Biochemist: Which surface of the target does this antibody Fv cover? The target is a bacterial DUF2007 domain-containing protein.

Its sequence is MKDFEKIVVLENEVEASLMESILKERNIPHRMRTYHDLAYNGLFQFQKGWGHVEAPNNFKDEILTIYEDLKT

The starting antibody is VH: QVQLVQSGAEVKKPGASVKVSCKASGYTFTKHYINWMRQAPGQGLEWMGWIFPSSGNTTYADKFQGRVTFTLDTSISTAYMELSRLRSDDTAVYYCARPGLGYFNYRSFDIWGQGTLVTVSS VL: DVVMTQSPLSLPVTLGQPASISCRSSQSLLDIYGKNLLHWYLQKPGQSPQLLIYEASNRASGVPDRFSGSGSGTDFTLKISRVEAEDVGVYYCMQSFGNRRTFGQGTKLEIK

In silico complex, binder last:
């Protein structure tokens, strides 16, 4: 079983929606984790961005390449 | 400078296989998709699929499903396309291509290999 | 599957005159952010294809401003305001909506 790890922080919901669409299209295993689940315990107010993408490590470079190309 | 350099022309008989190489230089090979296209004489371009080198993730166009395999040797920054059970209508120039960096997003191809002619004849 | 249809397939043009090439897709190429995932390539005689226009209307680096792209959804146009001798070749549109790619049939531009 491959462990999912944090790959990249996403800045807003627009980025998160687009990233999820691309990751699904390319059959990349992923989990989208939003910081909204942490808001009521105070931790969210110190977190910048929407949340992050988790995935198996062998997909890290592919995900980072997609995200870097997206932001340019 | 960024380059994709392909192997030389090949002549094959029907039923054989061909393996075309695409050697990358001038950039980090493992961080960019490699796409494969072909072009029959006097015909248009046809997309065959892509591979991402560090993950091994691939997609094949439906037309080539079961006959094409993309492989890699990352130690020499080289991608391979193998097409099996060749037919005369597989005669074409085969291209590898890479998506652009930065301003040219992953959705278009800005760097192309020089092409490899594969001739399939009896 | 997305089908891309170009017209005309053959385009003889007088030097210095404008040229226009149409590309139509069987489904919309407009993504959720308003980008049209349609690109134009030129294949000059004896060469590999080169990118001219990306995302319908953006010129690739080094492409002269006499080339322009327009259109949205399913209908796209490439225009050359004044054709030069170096513009001879075959022009292709390509769609990149989703994880698959489809080229148009090509338009051969020749100087008459």
């Amino acid at each position: 079983m491959k462990d999912f790890e944090k790959i990249v922080v996403l800045e807003n919901e627009v980025e998160a929606s687009l990233m999820e669409s691309i990751l699904k299209e390319r059959n990349i295993p992923h989990r989208m984790r939003t910081y909204h689940d942490l808001a009521y315990n105070g931790l969210f107010q110190f977190q910048k961005g929407w949340g992050h993408v988790e995935a198996p490590n062998n997909f890290k470079d592919e995900i980072l390449t997609i995200y870097e190309d997206l932001k340019t | 400078q960024v380059q994709l350099v392909q192997s030389g022309a090949e002549v094959k008989k029907p039923g054989a296989s061909v393996k075309v190489s695409c050697k990358a230089s001038g950039y980090t090979f493992t961080k960019h998709y490699i796409n494969w296209m072909r072009q029959a004489p006097g015909q248009g371009l046809e997309w065959m699929g892509w591979i991402f080198p560090s993950s091994g993730n691939t997609t094949y166009a439906d037309k080539f499903q079961g006959r094409v395999t993309f492989t890699l040797d990352t130690s020499i920054s080289t991608a391979y396309m193998e097409l099996s059970r060749l037919r005369s209508d597989d005669t074409a120039v085969y291209y590898c291509a890479r998506p652009g960096l930065g301003y040219f997003n992953y959705r278009s191809f800005d760097i192309w290999g020089q092409g490899t002619l594969v001739t399939v004849s009896s | 599957d997305v089908v891309m249809t170009q017209s005309p397939l053959s385009l003889p043009v007088t030097l210095g005159q404008p040229a226009s090439i149409s590309c139509r897709s069987s489904q919309s190429l407009l993504d959720i952010y308003g980008k049209n995932l349609l690109h134009w390539y030129l294949q000059k005689p004896g060469q590999s294809p080169q990118l001219l226009i990306y995302e319908a209307s953006n010129r690739a680096s080094g492409v002269p401003d006499r080339f322009s792209g327009s259109g949205s959804g399913t209908d796209f146009t490439l225009k050359i305001s004044r054709v030069e001798a170096e513009d001879v070749g075959v022009y292709y549109c390509m769609q990149s909506f989703g994880n698959r790619r489809t080229f148009g049939q090509g338009t051969k531009l020749e100087i008459k």

Structural biologist: It covers a largely helical face. The heavy chain sits over target Arg26, Phe59, Glu62, Thr65 and Asp69, while the light chain reaches target Val14, Leu18 and Glu25. I label antibody residues heavy or light, numbered sequentially along each chain, and unlabelled numbered residues are the target's. Every structure and binding effect here is a computational judgement of a modelled interface, not a measurement.

Biochemist: Call the best design so far the template. What does heavy Ser55 to Tyr do?

Structural biologist: This CDR-H2 serine rests against Phe59 and hydrogen-bonds to Glu62. The mutant ranks far worse and is set aside. It has no reliable pose, but a bulky ring probably cannot fit where the small hydroxyl meets the glutamate.

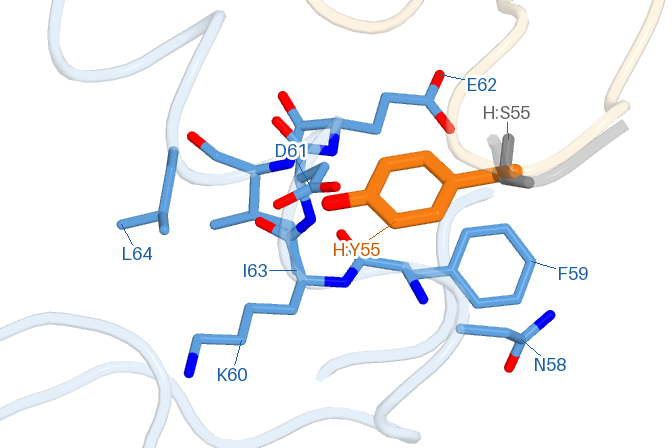
Heavy Ser55 to Tyr is overlaid on the template's pose near Phe59 and Glu62, with the old side chain gray, the new one orange and target residues blue. In every panel, a dashed line is a polar contact in that particular model; the text follows the consensus of the predictions, so the two can differ.

Biochemist: What about heavy Ser54 to Trp, heavy Gly102 to Val and light Tyr33 to Phe together?

Structural biologist: The CDR-H2 serine grazes Asn58, Asp61 and Glu62, the CDR-H3 glycine brushes Asp69, and the CDR-L1 tyrosine covers Val14 and Leu18. This mutant is predicted to bind far more weakly, so the template stays. It cannot be placed with confidence. Added bulk may crowd the heavy loops, though no single substitution can be blamed.

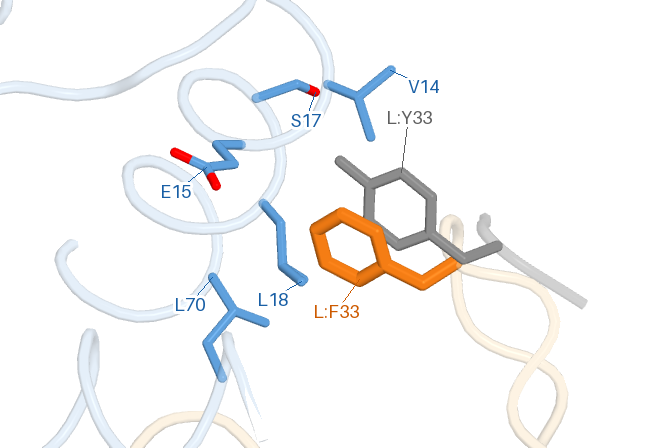
Light Tyr33 to Phe is overlaid on the template's pose beside Val14 and Leu18.

Biochemist: And heavy Phe104 to Tyr?

Structural biologist: This CDR-H3 ring only skims Asp69. The mutant ranks better and becomes the template. The tyrosine makes no consistent target contact, and heavy Tyr106 loses its backbone hydrogen bond to Asp69, so the contacts do not explain the gain.

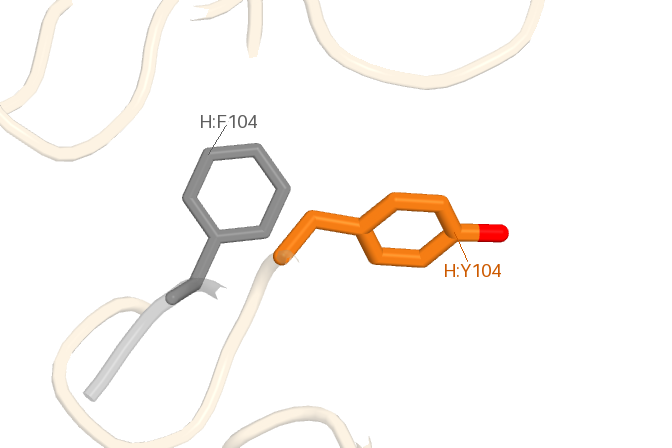
Heavy Phe104 to Tyr is shown with no target residue close enough to draw.

Biochemist: How does heavy Tyr106 to Met fare?

Structural biologist: That tyrosine, also in CDR-H3, leans on Asp69. The substitution is predicted to be neutral and is not kept. The flexible, nonpolar methionine reaches Ile66 as well as Asp69, perhaps just making up for the lost ring.

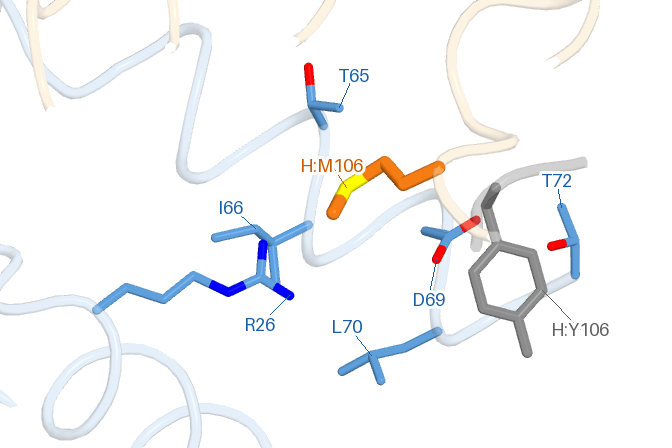
Heavy Tyr106 to Met is shown near Arg26, Ile66 and Asp69.

Biochemist: Suppose the light chain takes Ile32 to Ser, Tyr33 to Asp and Asn99 to Gly.

Structural biologist: In this template, light Ile32 covers Val14 and Leu18, and light Tyr33 touches Leu70. Light Asn99, in CDR-L3, lies against Glu25 and Arg26 and hydrogen-bonds to the Glu25 backbone. The mutant ranks worse and is dropped. The pose shifts, rearranging heavy-chain contacts, and both CDR-L1 positions lose their hold, while the glycine backbone bonds to Glu25. Polar side chains probably suit that nonpolar patch poorly, although the substitutions are not separated.

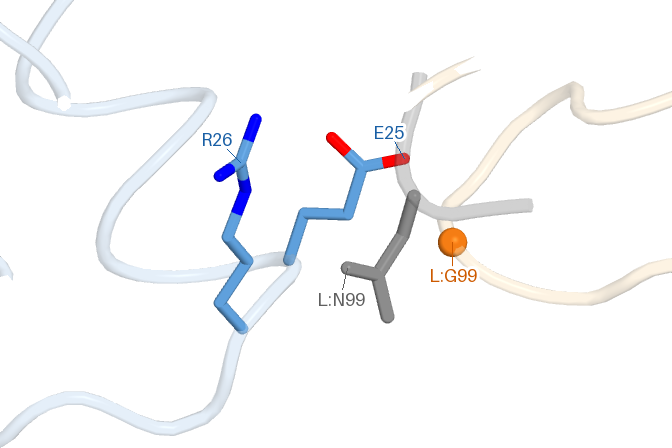
Light Asn99 to Gly is shown beside Glu25 and Arg26.

Biochemist: What happens with light Arg100 to Gln?

Structural biologist: This CDR-L3 arginine has no lasting contact with the target. The mutant ranks about the same, leaving the template unchanged. Glutamine finds no partner either, and light Asn99 slips off Arg26 at no apparent cost.

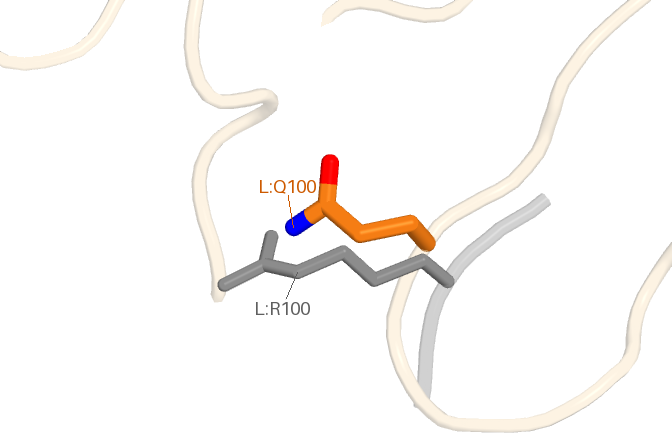
Light Arg100 to Gln appears with no target residue within drawing range.

Biochemist: How about Tyr33 to Phe, Phe52 to Ile and Ser54 to Asn, all in the heavy chain?

Structural biologist: Heavy Tyr33, in CDR-H1, hydrogen-bonds to Arg26 and Glu62 and presses on the latter. Heavy Phe52, in CDR-H2, spans Asp61, Glu62 and Thr65, and the serine grazes Asn58, Asp61 and Glu62. The combination is predicted to be strongly deleterious and is discarded. No dependable pose emerges. Losing both a bridging hydroxyl and a broad ring is a plausible cause.

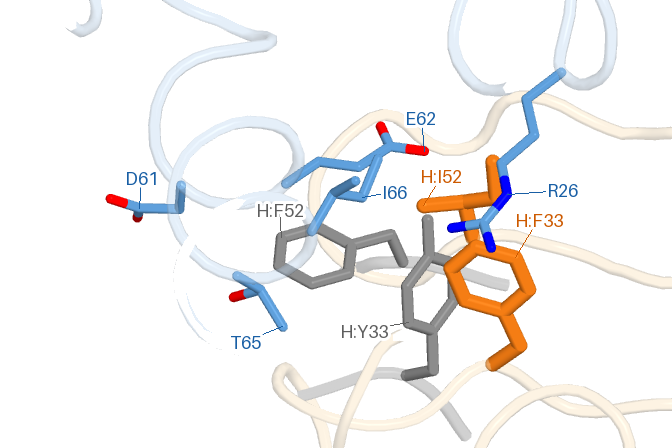
Heavy Tyr33 to Phe and heavy Phe52 to Ile are shown with Arg26, Asp61, Glu62 and Thr65.

Biochemist: And heavy Tyr106 to Met with light Asn99 to Gly and light Arg101 to Thr?

Structural biologist: The tyrosine rests on Asp69, the asparagine contacts Glu25 and Arg26, and the CDR-L3 arginine puts a positive charge near the positive Arg26. The mutant is predicted to bind far more tightly, and all three substitutions enter the template.

Methionine now nestles among Ile22, Arg26 and Ile66, the glycine backbone bonds to Glu25, and threonine has no regular contact. Heavy Tyr33 gains packing against Arg26, heavy Leu101 reaches Glu68, and heavy Gly102 bonds backbone to backbone with Thr65. Since methionine alone is neutral, I infer that removing charge or bulk near Arg26 lets CDR-H3 settle in. The shares of the two light substitutions are unknown.

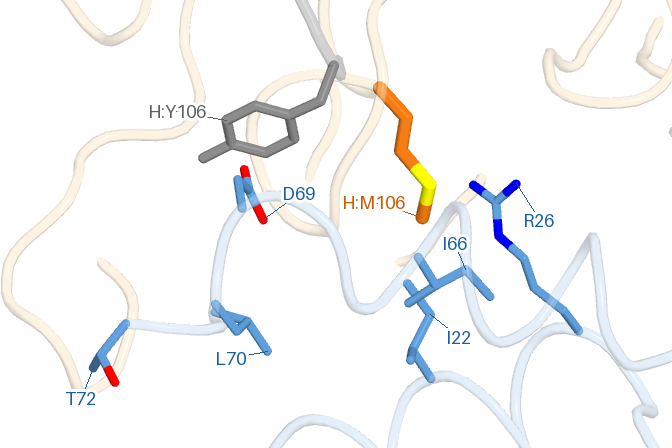
Heavy Tyr106 to Met is shown among Ile22, Arg26 and Ile66.

Biochemist: What comes of heavy Asn57 to Leu, heavy Leu101 to Ser and heavy Gly102 to Lys?

Structural biologist: The CDR-H2 asparagine hydrogen-bonds to Glu62 and the Arg26 backbone while touching Phe59. The leucine lies on Thr65 and Glu68, and the glycine makes that backbone bond with Thr65. This mutant ranks far worse and goes no further. Its pose is uncertain, but leucine cannot replace the amide's bonds, serine offers less packing, and lysine may crowd the helix.

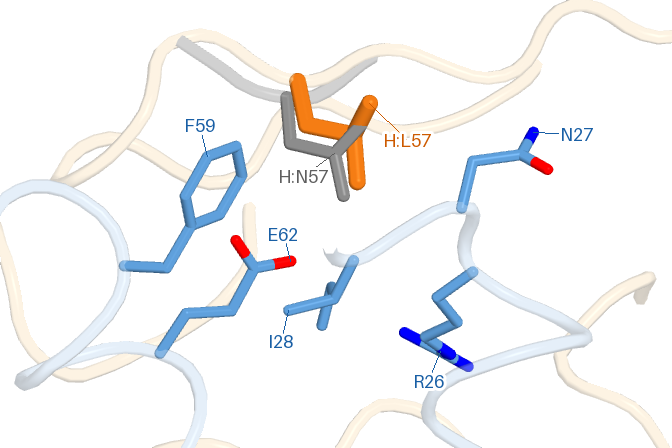
Heavy Asn57 to Leu is overlaid on the template's pose near Arg26, Phe59 and Glu62.

Biochemist: What if we take heavy Met106 to Tyr?

Structural biologist: The methionine sits among Ile22, Arg26 and Ile66. The reversal is predicted to be strongly deleterious, so methionine stays. Tyrosine keeps only Arg26, and heavy Phe52 and Leu101 lose some packing, although heavy Lys31 gains a salt bridge to Glu68. Methionine therefore matters in this background, probably because it bends toward the isoleucines as a rigid ring cannot.

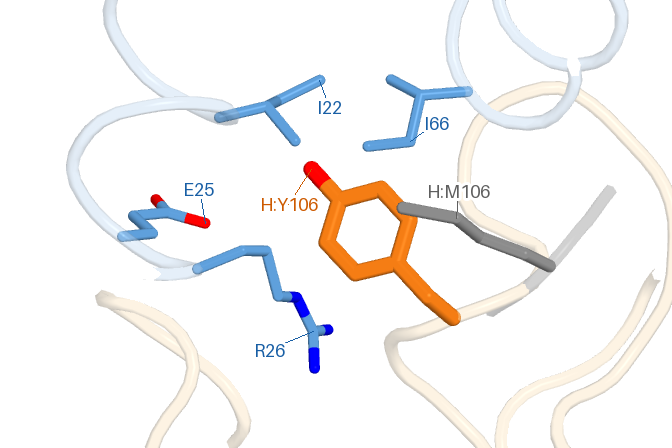
Heavy Met106 to Tyr is shown with Ile22, Glu25, Arg26 and Ile66.

Biochemist: How does light Arg100 to Gln do on this template?

Structural biologist: The arginine still has no stable target partner. The mutant is predicted to bind more tightly and is the new template. Glutamine makes no stable contact either, and light Gly99 loses its bond to Glu25, so the contacts offer no explanation. Given the earlier neutral result, the effect seems to depend on the surrounding residues.

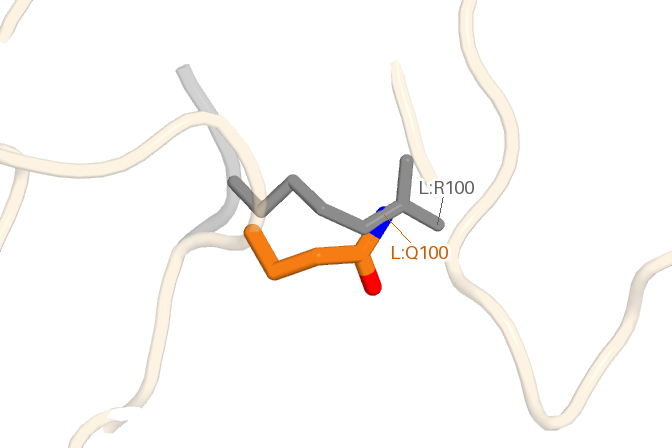
Light Arg100 to Gln is shown without target residues, none being near enough.

Biochemist: Consider heavy Ser54 to Arg, heavy Tyr104 to Phe and light Tyr33 to Asn.

Structural biologist: The serine still skims Asn58, Asp61 and Glu62. Heavy Tyr104 now touches Leu70 and bonds through its backbone to Asp69, while light Tyr33 covers Val14 and Leu18. The mutant ranks far worse, and the template holds. With no trustworthy pose, I can only suggest crowding by arginine, loss of nonpolar cover, or undoing the earlier gain at heavy position 104.

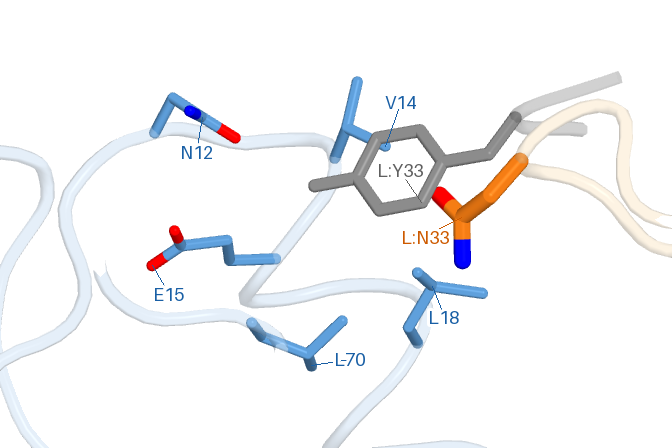
Light Tyr33 to Asn is overlaid on the template's pose near Val14, Leu18 and Leu70.

Biochemist: And heavy Met106 to Tyr, now with light Gln100 present?

Structural biologist: The methionine contacts Ile22, Arg26 and Ile66 as before. Again the mutant is predicted to bind far more weakly and is not kept. Tyrosine touches only Arg26, and heavy Gly102 and Tyr103 lose their backbone bonds with Thr65 and Ile66. The ring seems to unseat the loop, and a new salt bridge from heavy Arg107 to Glu25 does not compensate.

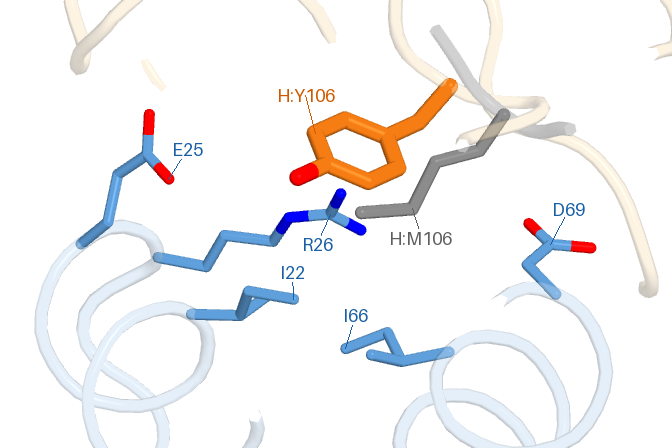
Heavy Met106 to Tyr is shown near Ile22, Arg26, Ile66 and Asp69.

Biochemist: What does heavy Tyr103 to Ile do?

Structural biologist: This CDR-H3 tyrosine lies against Leu18, Ile22, Ile66 and Leu70, with backbone bonds to Ile66 and Asp69. The substitution is predicted to be neutral, so tyrosine remains. Isoleucine preserves all those contacts, with some changes elsewhere, suggesting that nonpolar bulk matters here more than aromaticity.

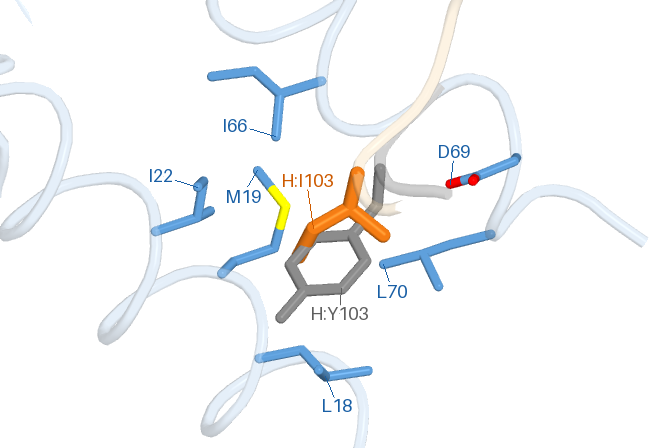
Heavy Tyr103 to Ile is shown among Leu18, Ile22, Ile66 and Leu70.

Biochemist: And heavy Asn57 to Thr?

Structural biologist: The asparagine links the Arg26 backbone to Glu62 and rests on Phe59. The mutant ranks worse and is left behind. Threonine holds on to Glu62 but loses Arg26 and Phe59, probably because it is too short to span the gap.

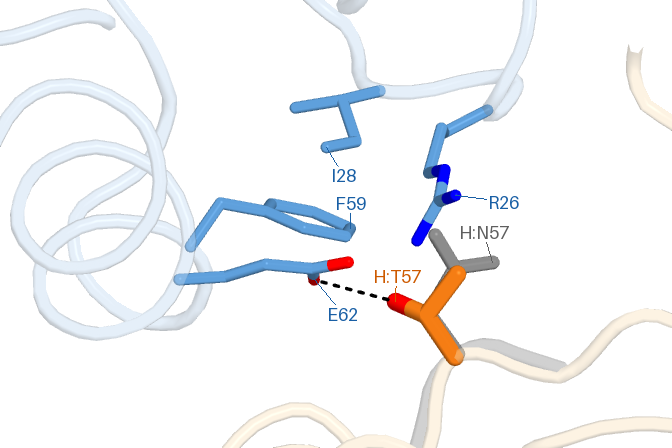
Heavy Asn57 to Thr is shown with Arg26, Ile28, Phe59 and Glu62.

Biochemist: What about heavy Lys31 to Gly, light Ile32 to Val and light Tyr33 to Phe?

Structural biologist: The CDR-H1 lysine bonds through its backbone to Thr65, the isoleucine touches Leu18, and the tyrosine covers Val14 and Leu18. The set is predicted to be strongly deleterious and is dropped. Phenylalanine keeps the tyrosine's contacts, but glycine only brushes Thr65, valine has no firm contact, and CDR-H3 loses backbone bonds with Thr65 and Ile66. That points toward the glycine or valine without isolating either.

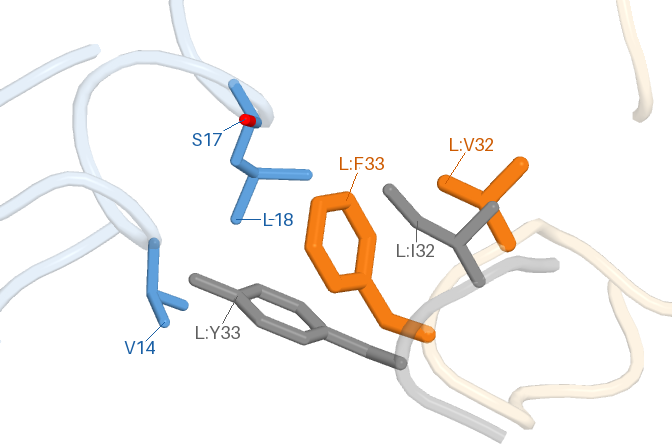
Light Tyr33 to Phe and light Ile32 to Val are shown near Val14, Ser17 and Leu18, with the template overlaid on the mutant's pose.

Biochemist: How do heavy Tyr33 to Phe, heavy Asn105 to Gln and light Tyr33 to Gly fare?

Structural biologist: Heavy Tyr33 touches and hydrogen-bonds to both Arg26 and Glu62, the CDR-H3 asparagine's backbone bonds to Asp69, and light Tyr33 lies over Val14 and Leu18. The mutant ranks far worse, so the template stands. Glutamine keeps the backbone bond, but phenylalanine touches Ile66 instead of the charged pair, glycine scarcely reaches its patch, and heavy Met106 loses Arg26. The missing hydroxyl and the missing light-chain ring are both likely contributors.

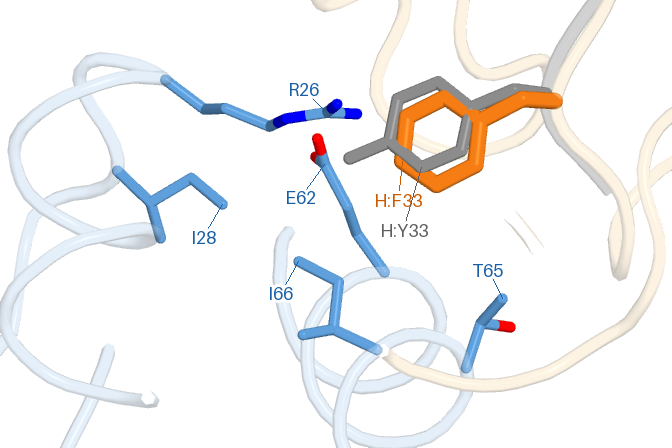
Heavy Tyr33 to Phe is shown with Arg26, Glu62 and Ile66.

Biochemist: Which design ranks best overall?

Structural biologist: The one carrying heavy Phe104 to Tyr, heavy Tyr106 to Met, light Asn99 to Gly, light Arg100 to Gln and light Arg101 to Thr. It is predicted to bind far more tightly than the start, with a confidently modelled interface.

Its sequence is VH: QVQLVQSGAEVKKPGASVKVSCKASGYTFTKHYINWMRQAPGQGLEWMGWIFPSSGNTTYADKFQGRVTFTLDTSISTAYMELSRLRSDDTAVYYCARPGLGYYNMRSFDIWGQGTLVTVSS VL: DVVMTQSPLSLPVTLGQPASISCRSSQSLLDIYGKNLLHWYLQKPGQSPQLLIYEASNRASGVPDRFSGSGSGTDFTLKISRVEAEDVGVYYCMQSFGGQTTFGQGTKLEIK

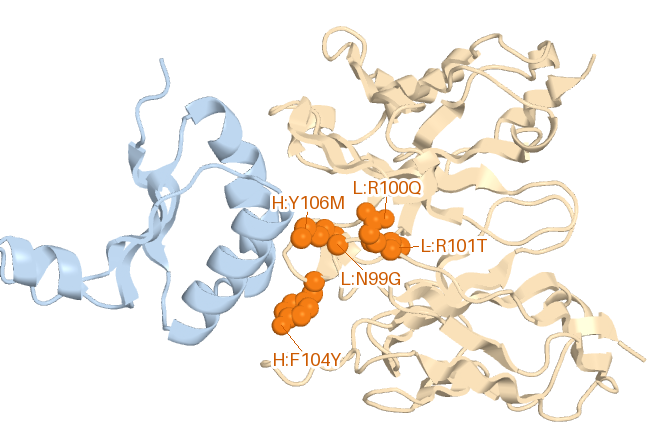
The whole final complex shows the target in pale blue and the antibody in pale orange, with side chains that differ from the start as orange spheres.

Biochemist: So what does this target want from a binder?

Structural biologist: The predictions favor a CDR-H3 whose backbone bonds to Thr65, Ile66 and Asp69 while its side chains cover the nonpolar surface alongside. Heavy position 103 accepts tyrosine or isoleucine, and heavy 104 prefers tyrosine to phenylalanine. Heavy 106 prefers flexible methionine once light 99 and 101 are small and uncharged, a background that also favors glutamine over arginine at light 100.

Around Arg26 and Glu62, they favor hydrogen-bonding side chains of suitable reach, namely heavy Tyr33, Ser55 and Asn57. They also favor keeping heavy Phe52 against the helix and light Ile32 and Tyr33 over the Val14 and Leu18 patch, though the evidence for these three and for heavy Tyr33 comes only from combined substitutions.

They argue against a large ring at heavy 55 or a shorter side chain at heavy 57 and, more tentatively, against bulk at heavy 54 and 102, small or polar replacements in CDR-L1, and positive charge beside target Arg26.